Scientist: A methionine on a helix of a bacterial DUF190 domain-containing protein offers a greasy foothold in an otherwise rather polar stretch. That protein is our target, and the binder is a nanobody.

The target sequence: MQVPKNALLLRIFIGESDRDDGHPLYESIVLKAREMHLAGATVLRGPMGFGKSSRLHTTKILRLSEDLPLVIEIVDSEDKINSFLPVLETIMTSGLVTLEKVQVLQYGAVSS

The starting nanobody: EVQLVESGGGLVQAGGSLRLSCVASGIIISDNTLAWYRQPPGNERDWVATIYKGRSFVADSVKGRFTVSRDNAKNTLYLQMNSLEPEDTATYYCWDAKNDIWGQGTLVTVSS

A model of the two together, with the target as the first chain:
Amino acid sequence: MQVPKNALLLRIFIGESDRDDGHPLYESIVLKAREMHLAGATVLRGPMGFGKSSRLHTTKILRLSEDLPLVIEIVDSEDKINSFLPVLETIMTSGLVTLEKVQVLQYGAVSS
Amino acid sequence: EVQLVESGGGLVQAGGSLRLSCVASGIIISDNTLAWYRQPPGNERDWVATIYKGRSFVADSVKGRFTVSRDNAKNTLYLQMNSLEPEDTATYYCWDAKNDIWGQGTLVTVSS
């Protein structure tokens, strides 16, 4: 199973302390993407940010060390991404989700 | 062995209805993420609908016309297609995300 040259980049912006049924939301998203055989998922942690509420999320405020902004990036075919979006909607209560078209130059080993 | 078998396709006039079935054998599908895809003649496979933990999702292009459901007692996934249009003509496939298994497909032809 290979990621095609013309693919989609899915970016999911959430808080580190966001939950899905008692579990960390970022963990639920990554595990579900794996279950659905997406090509991969990477969680990136931001040092500071704010969302729709304009509340500042930063390690500089004591109570916010557990609530850092996270970005989850997933690159896969349009079919895989489209099949994942409805499931993602069921486990997210808030956050930002964006899509971008990308070209994949390399995925996995150079030879089969 | 493990397989998914689609049925219920055929020729129908525009405005008509069909119900597709996908029977699973060798696996229990009650907890799996299941989806319907379609491949129009000469085109790429497009996502149509997904069912996940008792919730269902459909592509915008078929919203209000198609409904996906599951009968756990019969280990069967259904796609109810109403108000069919010529652009719905395609081979319809069911997919089990957990096991990455596709059915062989069932052809739906919608004539004007």
């Amino acid at each position: 199973m290979q990621v095609p040259k013309n693919a989609l980049l899915l970016r999911i912006f959430i808080g580190e302390s966001d939950r899905d049924d008692g579990h960390p939301l970022y963990e639920s998203i990554v595990l579900k993407a794996r279950e659905m055989h997406l090509a991969g998922a990477t969680v990136l942690r931001g040092p500071m940010g704010f969302g729709k509420s304009s509340r500042l999320h930063t390690t500089k405020i004591l109570r916010l060390s557990e609530d850092l902004p996270l970005v989850i990036e997933i690159v896969d075919s349009e079919d895989k991404i489209n099949s994942f979006l409805p499931v993602l909607e069921t486990i997210m209560t808030s956050g930002l989700v964006t899509l971008e078209k990308v070209q994949v130059l390399q995925y996995g080993a150079v030879s089969s | 062995e493990v397989q998914l078998v689609e049925s219920g396709g055929g020729l129908v006039q525009a405005g008509g209805s069909l119900r597709l079935s996908c029977v699973a054998s060798g696996i229990i599908i009650s907890d799996n993420t299941l989806a319907w895809y379609r491949q129009p003649p000469g085109n790429e496979r497009d996502w149509v609908a997904t069912i996940y933990k008792g919730r269902s999702f459909v592509a915008d292009s078929v919203k209000g016309r198609f409904t996906v459901s599951r009968d756990n007692a019969k280990n069967t996934l259904y796609l109810q297609m109403n108000s069919l249009e010529p652009e719905d003509t395609a081979t319809y496939y069911c997919w089990d995300a957990k096991n990455d298994i596709w059915g062989q497909g069932t052809l739906v032809t919608v004539s004007s």

Numbering sequentially along each chain, how do they meet?

Colleague: Every structure and binding effect here is computed, not measured. That methionine, target M36, lies against binder T33 and A97, with target H37 beside binder D100. Binder Y37, W47, Y52, R55 and F57 cover a second target helix, from D79 to T90. Each step is compared with the reference, the best design so far.

Scientist: What does S56T do in the binder's CDR2?

Colleague: S56 has no lasting contact with the target. The predicted effect is negative. The variant cannot be placed reliably, and contacts don't explain why.

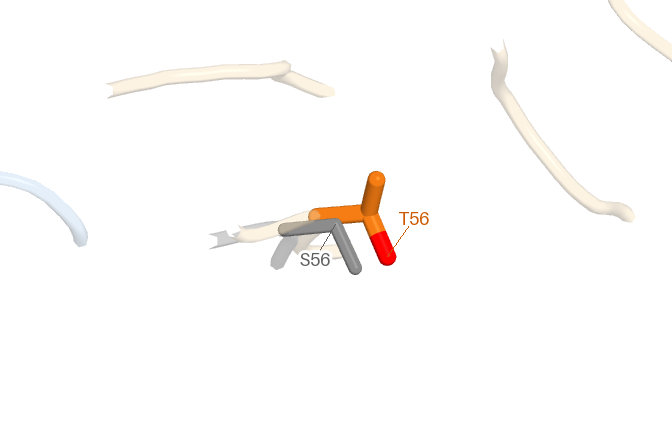
S56T, with the old side chain gray and the new one orange; target residues, blue in close-ups, are too distant to appear here. These views use one predicted model apiece and draw its polar contacts as dashes; the description keeps to bonds found in a majority of the models.

Scientist: And S30R, in CDR1?

Colleague: S30 also lacks a regular target partner. The variant is less likely to bind, by the model. No dependable binding position emerges, so the cause is unclear.

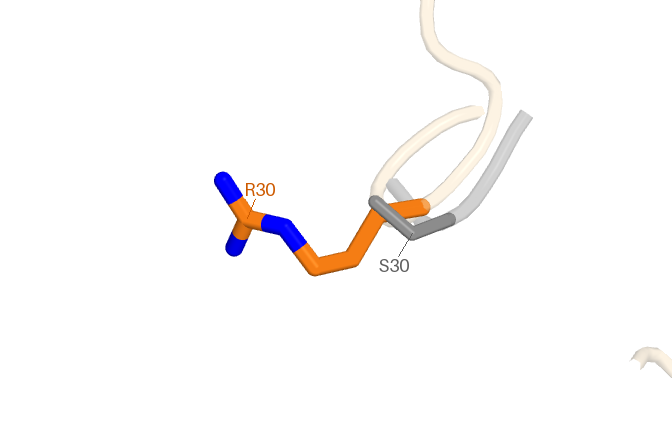
S30R, with no target residue near enough to draw.

Scientist: What about T33I, in the same loop?

Colleague: T33 rests against target M36. This is a predicted gain, and T33I enters the reference. I33 touches both M36 and V87 of the target, so trading a hydroxyl for more hydrocarbon probably helps bridge the helices. Elsewhere, binder T50 gains a hydrogen bond to the backbone of target S83, and binder Y52's backbone gains one to target T90.

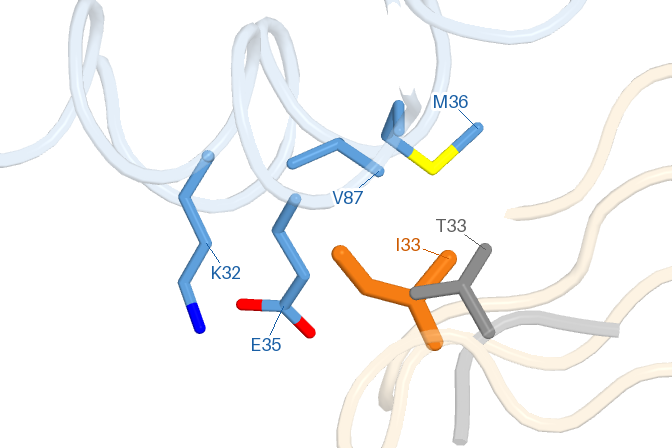
T33I with target K32, E35, M36 and V87.

Scientist: How does F57L/D100Y fare?

Colleague: F57 in CDR2 lies over target N82 and P86, while D100 in CDR3 now just grazes target H37. The modelled interaction gets much weaker. There is no trustworthy arrangement to inspect, and this step cannot separate the two changes.

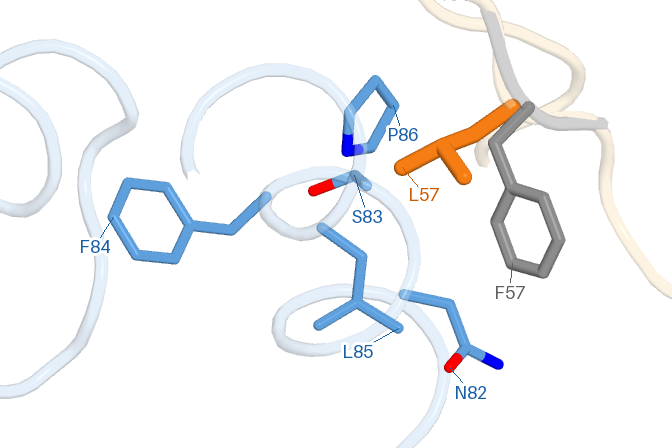
F57L laid onto the earlier pose, with target N82, S83 and P86.

Scientist: What happens with W95L, in CDR3?

Colleague: W95 leans on target M36. The predicted loss is large, and the binder's placement becomes uncertain. Leucine is hydrophobic too, but probably cannot replace the broad ring against that methionine.

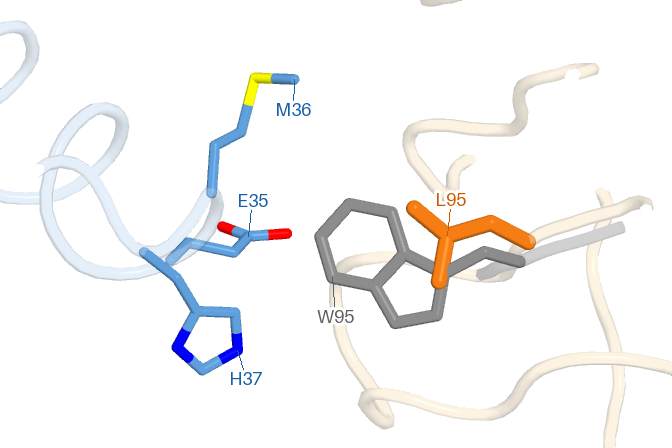
W95L with target E35, M36 and H37.

Scientist: And I33A/S56M?

Colleague: I33 spans target M36 and V87, and S56 brushes target P86. The predicted effect is strongly negative. The binder sits differently, with A33 against target P86 and M56 making no lasting contact. Alanine may be too short to bridge the helices, though both changes are in play.

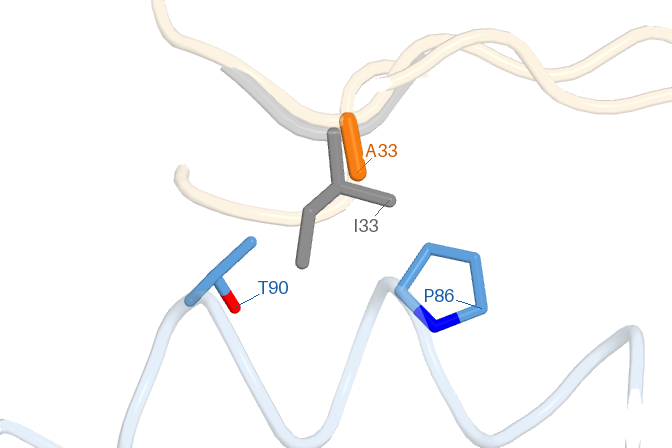
I33A, with the old binder laid onto the new pose, beside target P86 and T90.

Scientist: What comes of Y52H/S56L, both in CDR2?

Colleague: Y52 covers target V87 and T90, and S56 skims target P86. The modelled interaction gets weaker. H52 touches and hydrogen-bonds to T90 but misses V87, L56 finds no steady partner, and binder T50 loses its bond to target S83. Reduced hydrophobic cover may contribute.

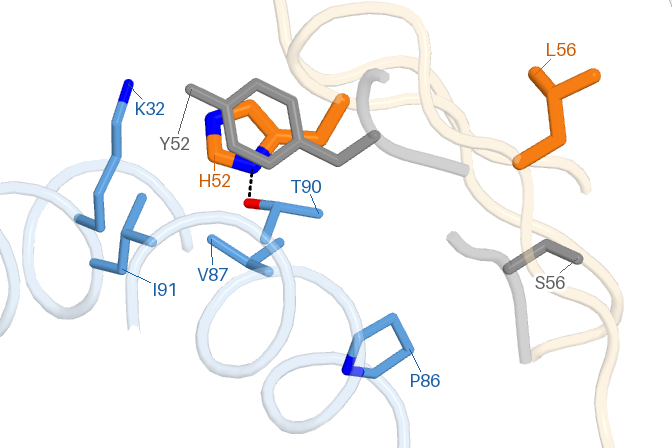
Y52H/S56L with target K32, P86, V87 and T90.

Scientist: How about A97F, in CDR3?

Colleague: A97 sits against target E35. By the model, the variant is far less likely to bind. It has no convincing fit, perhaps because a phenyl ring crowds a space suited to a methyl group.

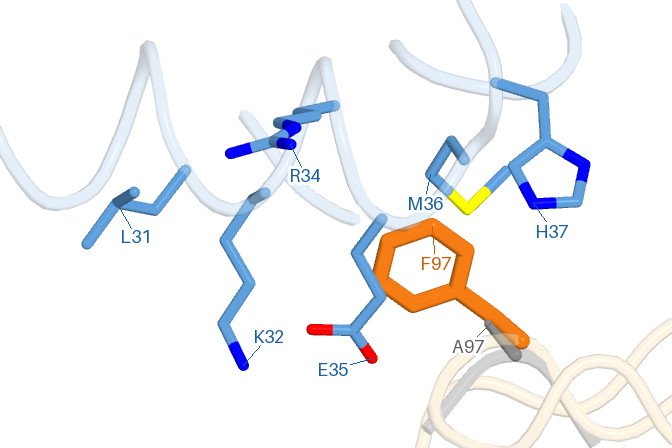
A97F laid onto the earlier pose, with target K32, E35, M36 and H37.

Scientist: What does K53R/D100Q do?

Colleague: K53 in CDR2 touches target T90, and D100 scarcely reaches target H37. The result is a predicted loss. Yet R53 adds a salt bridge to target D20, and Q100 hydrogen-bonds to target H37 and the E35 backbone. Binder K98 loses its backbone bond to E35, and binder R55 and F57 lose some packing, which may outweigh the new polar contacts.

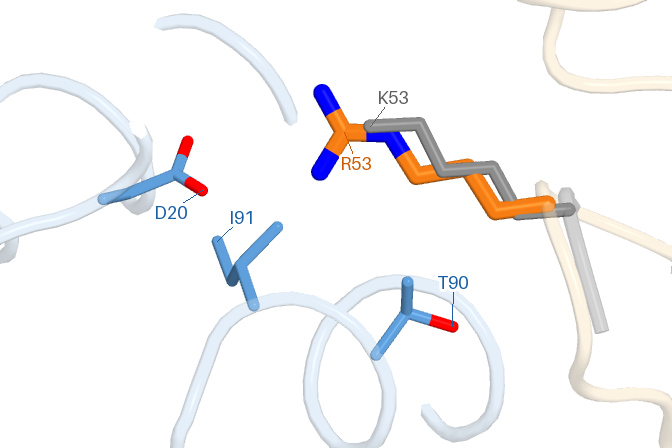
K53R with target D20, T90 and I91.

Scientist: And T50Q/R55T, in CDR2?

Colleague: T50 bonds to the backbone of target S83 and touches P86. R55 lies along target P86, E89 and T90, forming a salt bridge with E89. A large predicted loss follows, with no reliable placement. Glutamine may be too long for one site, or threonine too short for the other.

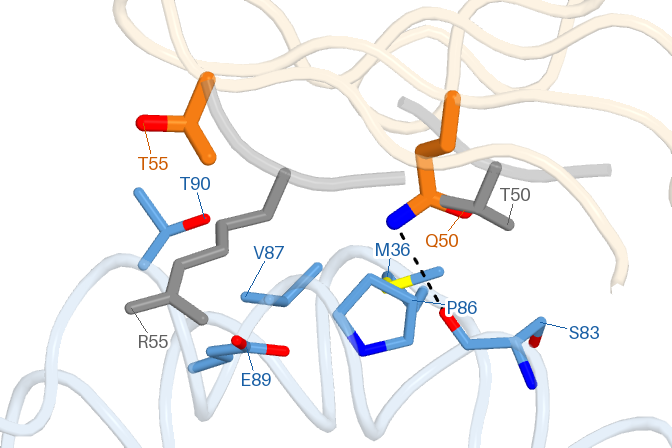
T50Q/R55T with target S83, P86, E89 and T90.

Scientist: What about I33F/F57Y?

Colleague: I33 meets target M36 and V87, and F57 meets target N82 and P86. The modelled interaction weakens sharply, leaving the geometry in doubt. Both side chains grow, so crowding at either position is plausible.

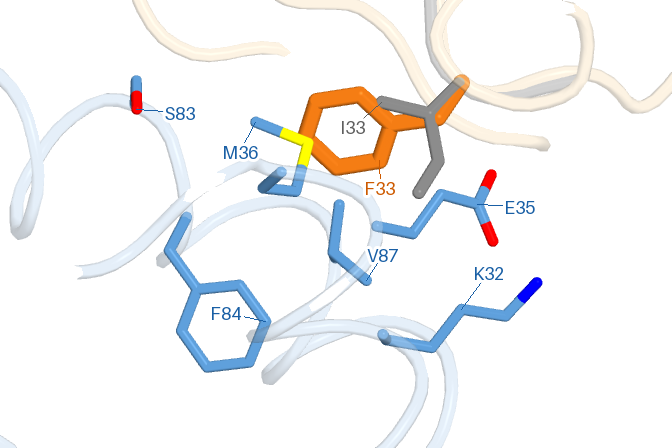
I33F laid onto the earlier pose, with target M36, S83 and V87.

Scientist: How does Y52L fare?

Colleague: Y52 rests on target V87 and T90, with its backbone bonded to T90. Binding becomes much less likely, by the model, and no clear complex forms. Leucine keeps the same backbone groups, so the missing tyrosine ring is the likely cause.

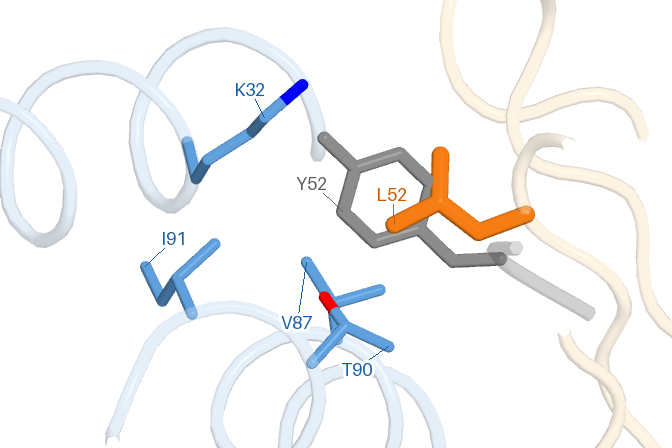
Y52L with target K32, V87, T90 and I91.

Scientist: And Y52V/A97G?

Colleague: Y52 has those same contacts, and A97 adjoins target E35. The predicted effect is strongly negative, with no credible placement. Losing the ring could explain it, but glycine also removes a contacting methyl group and may loosen CDR3.

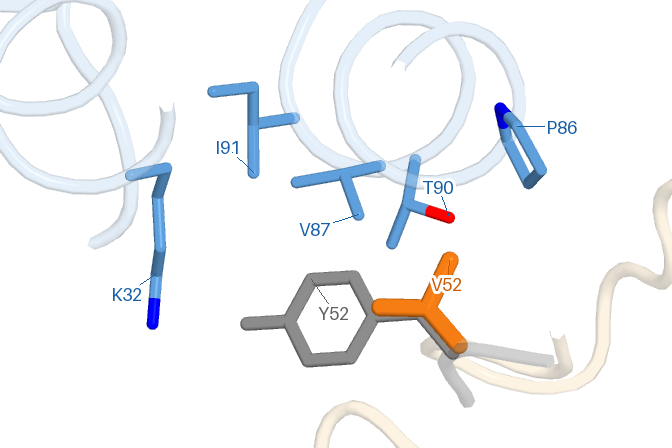
Y52V laid onto the earlier pose, with target K32, V87 and T90.

Scientist: What does D100Y do alone?

Colleague: D100 only grazes target H37. This is a predicted loss. Y100 does settle against H37, but binder R55 leaves target P86, and binder F57 trades target N82 for E89, possibly offsetting that contact. The loss is smaller than with F57L/D100Y, suggesting that F57L adds harm in that pair.

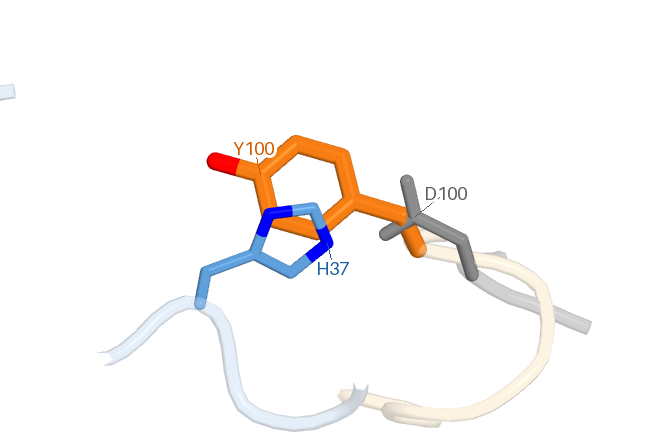
D100Y with target H37.

Scientist: And S56M alone?

Colleague: S56 lightly brushes target P86. Predicted binding is essentially unchanged, so the reference stays. M56 has no lasting target contact, which may be why it is tolerated. That points to I33A as the main problem in I33A/S56M.

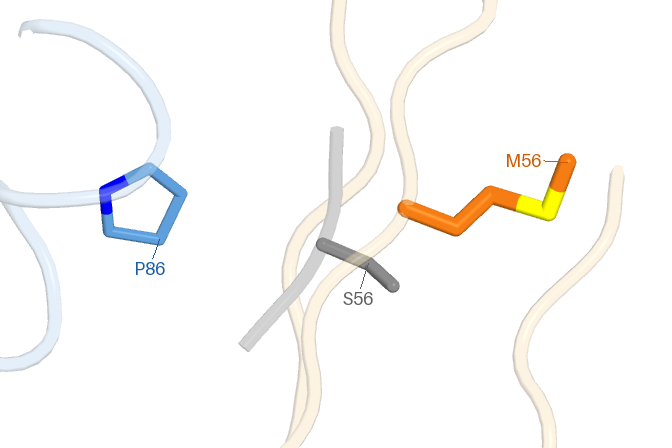
S56M with target P86.

Scientist: What happens with R55K/F57G?

Colleague: R55 touches target P86 and T90 and pairs with the charge of E89, while F57 covers target N82 and P86. The modelled interaction gets much stronger, and both changes join T33I in the reference. K55 lies against E89 and T90 without the salt bridge, G57 hardly reaches P86, and binder D100 gains a hydrogen bond to target H37. Less bulk or a more flexible backbone may let CDR2 settle better, but neither change can be credited alone.

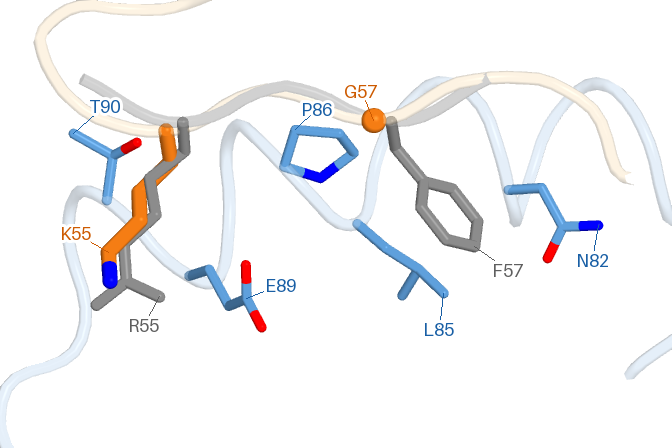
R55K/F57G with target N82, P86, E89 and T90.

Scientist: How about K98R, in CDR3?

Colleague: K98 hydrogen-bonds through its backbone to target E35. The predicted effect is neutral, and the reference keeps lysine. R98 makes the same bond, which presumably depends little on the side chain.

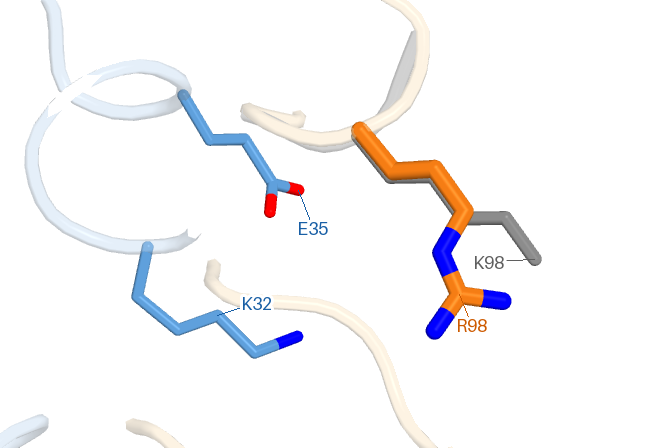
K98R with target K32 and E35.

Scientist: And Y52T/D100N?

Colleague: Y52 now contacts target K32, V87 and T90, and D100 bonds to target H37. The predicted loss is large, and the binding position is unresolved. Removing the ring fits the other losses at position 52, although D100N may contribute.

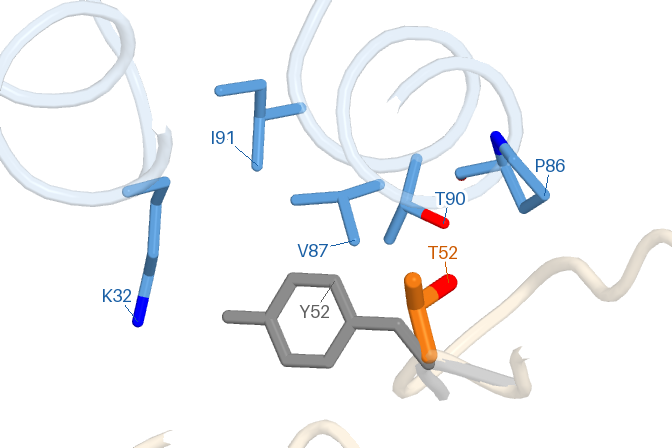
Y52T laid onto the earlier pose, with target K32, V87 and T90.

Scientist: Which design comes out best overall?

Colleague: The one carrying T33I/R55K/F57G. By the model, it is far more likely to bind than the start, and its interface is predicted with confidence.

Its sequence: EVQLVESGGGLVQAGGSLRLSCVASGIIISDNILAWYRQPPGNERDWVATIYKGKSGVADSVKGRFTVSRDNAKNTLYLQMNSLEPEDTATYYCWDAKNDIWGQGTLVTVSS

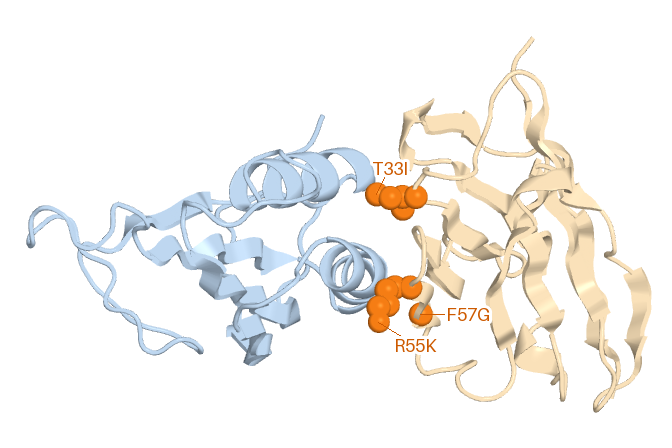
The whole final complex, with the target pale blue, the binder pale orange and side chains that differ from the start as orange spheres.

Scientist: So what does this target want from a binder?

Colleague: The predictions favor well-fitted hydrophobic cover over target M36 and V87. On the binder, that means isoleucine at 33 to span both, tryptophan at 95 against M36 and H37, and tyrosine at 52 across K32, V87 and T90. Around that core, they favor keeping binder T50 for its bond to target S83, a small alanine at 97 beside target E35, and aspartate at 100 for target H37. Along target P86 to T90, they prefer binder K55 and G57 together, while binder position 98 accepts lysine or arginine.

They argue against shrinking binder residues 33, 52 or 95, or putting a bulky ring at 97 or 100. Extra contacts are no guarantee: a variant that adds a salt bridge shows a predicted loss, while one that gives up a salt bridge shows a large predicted gain.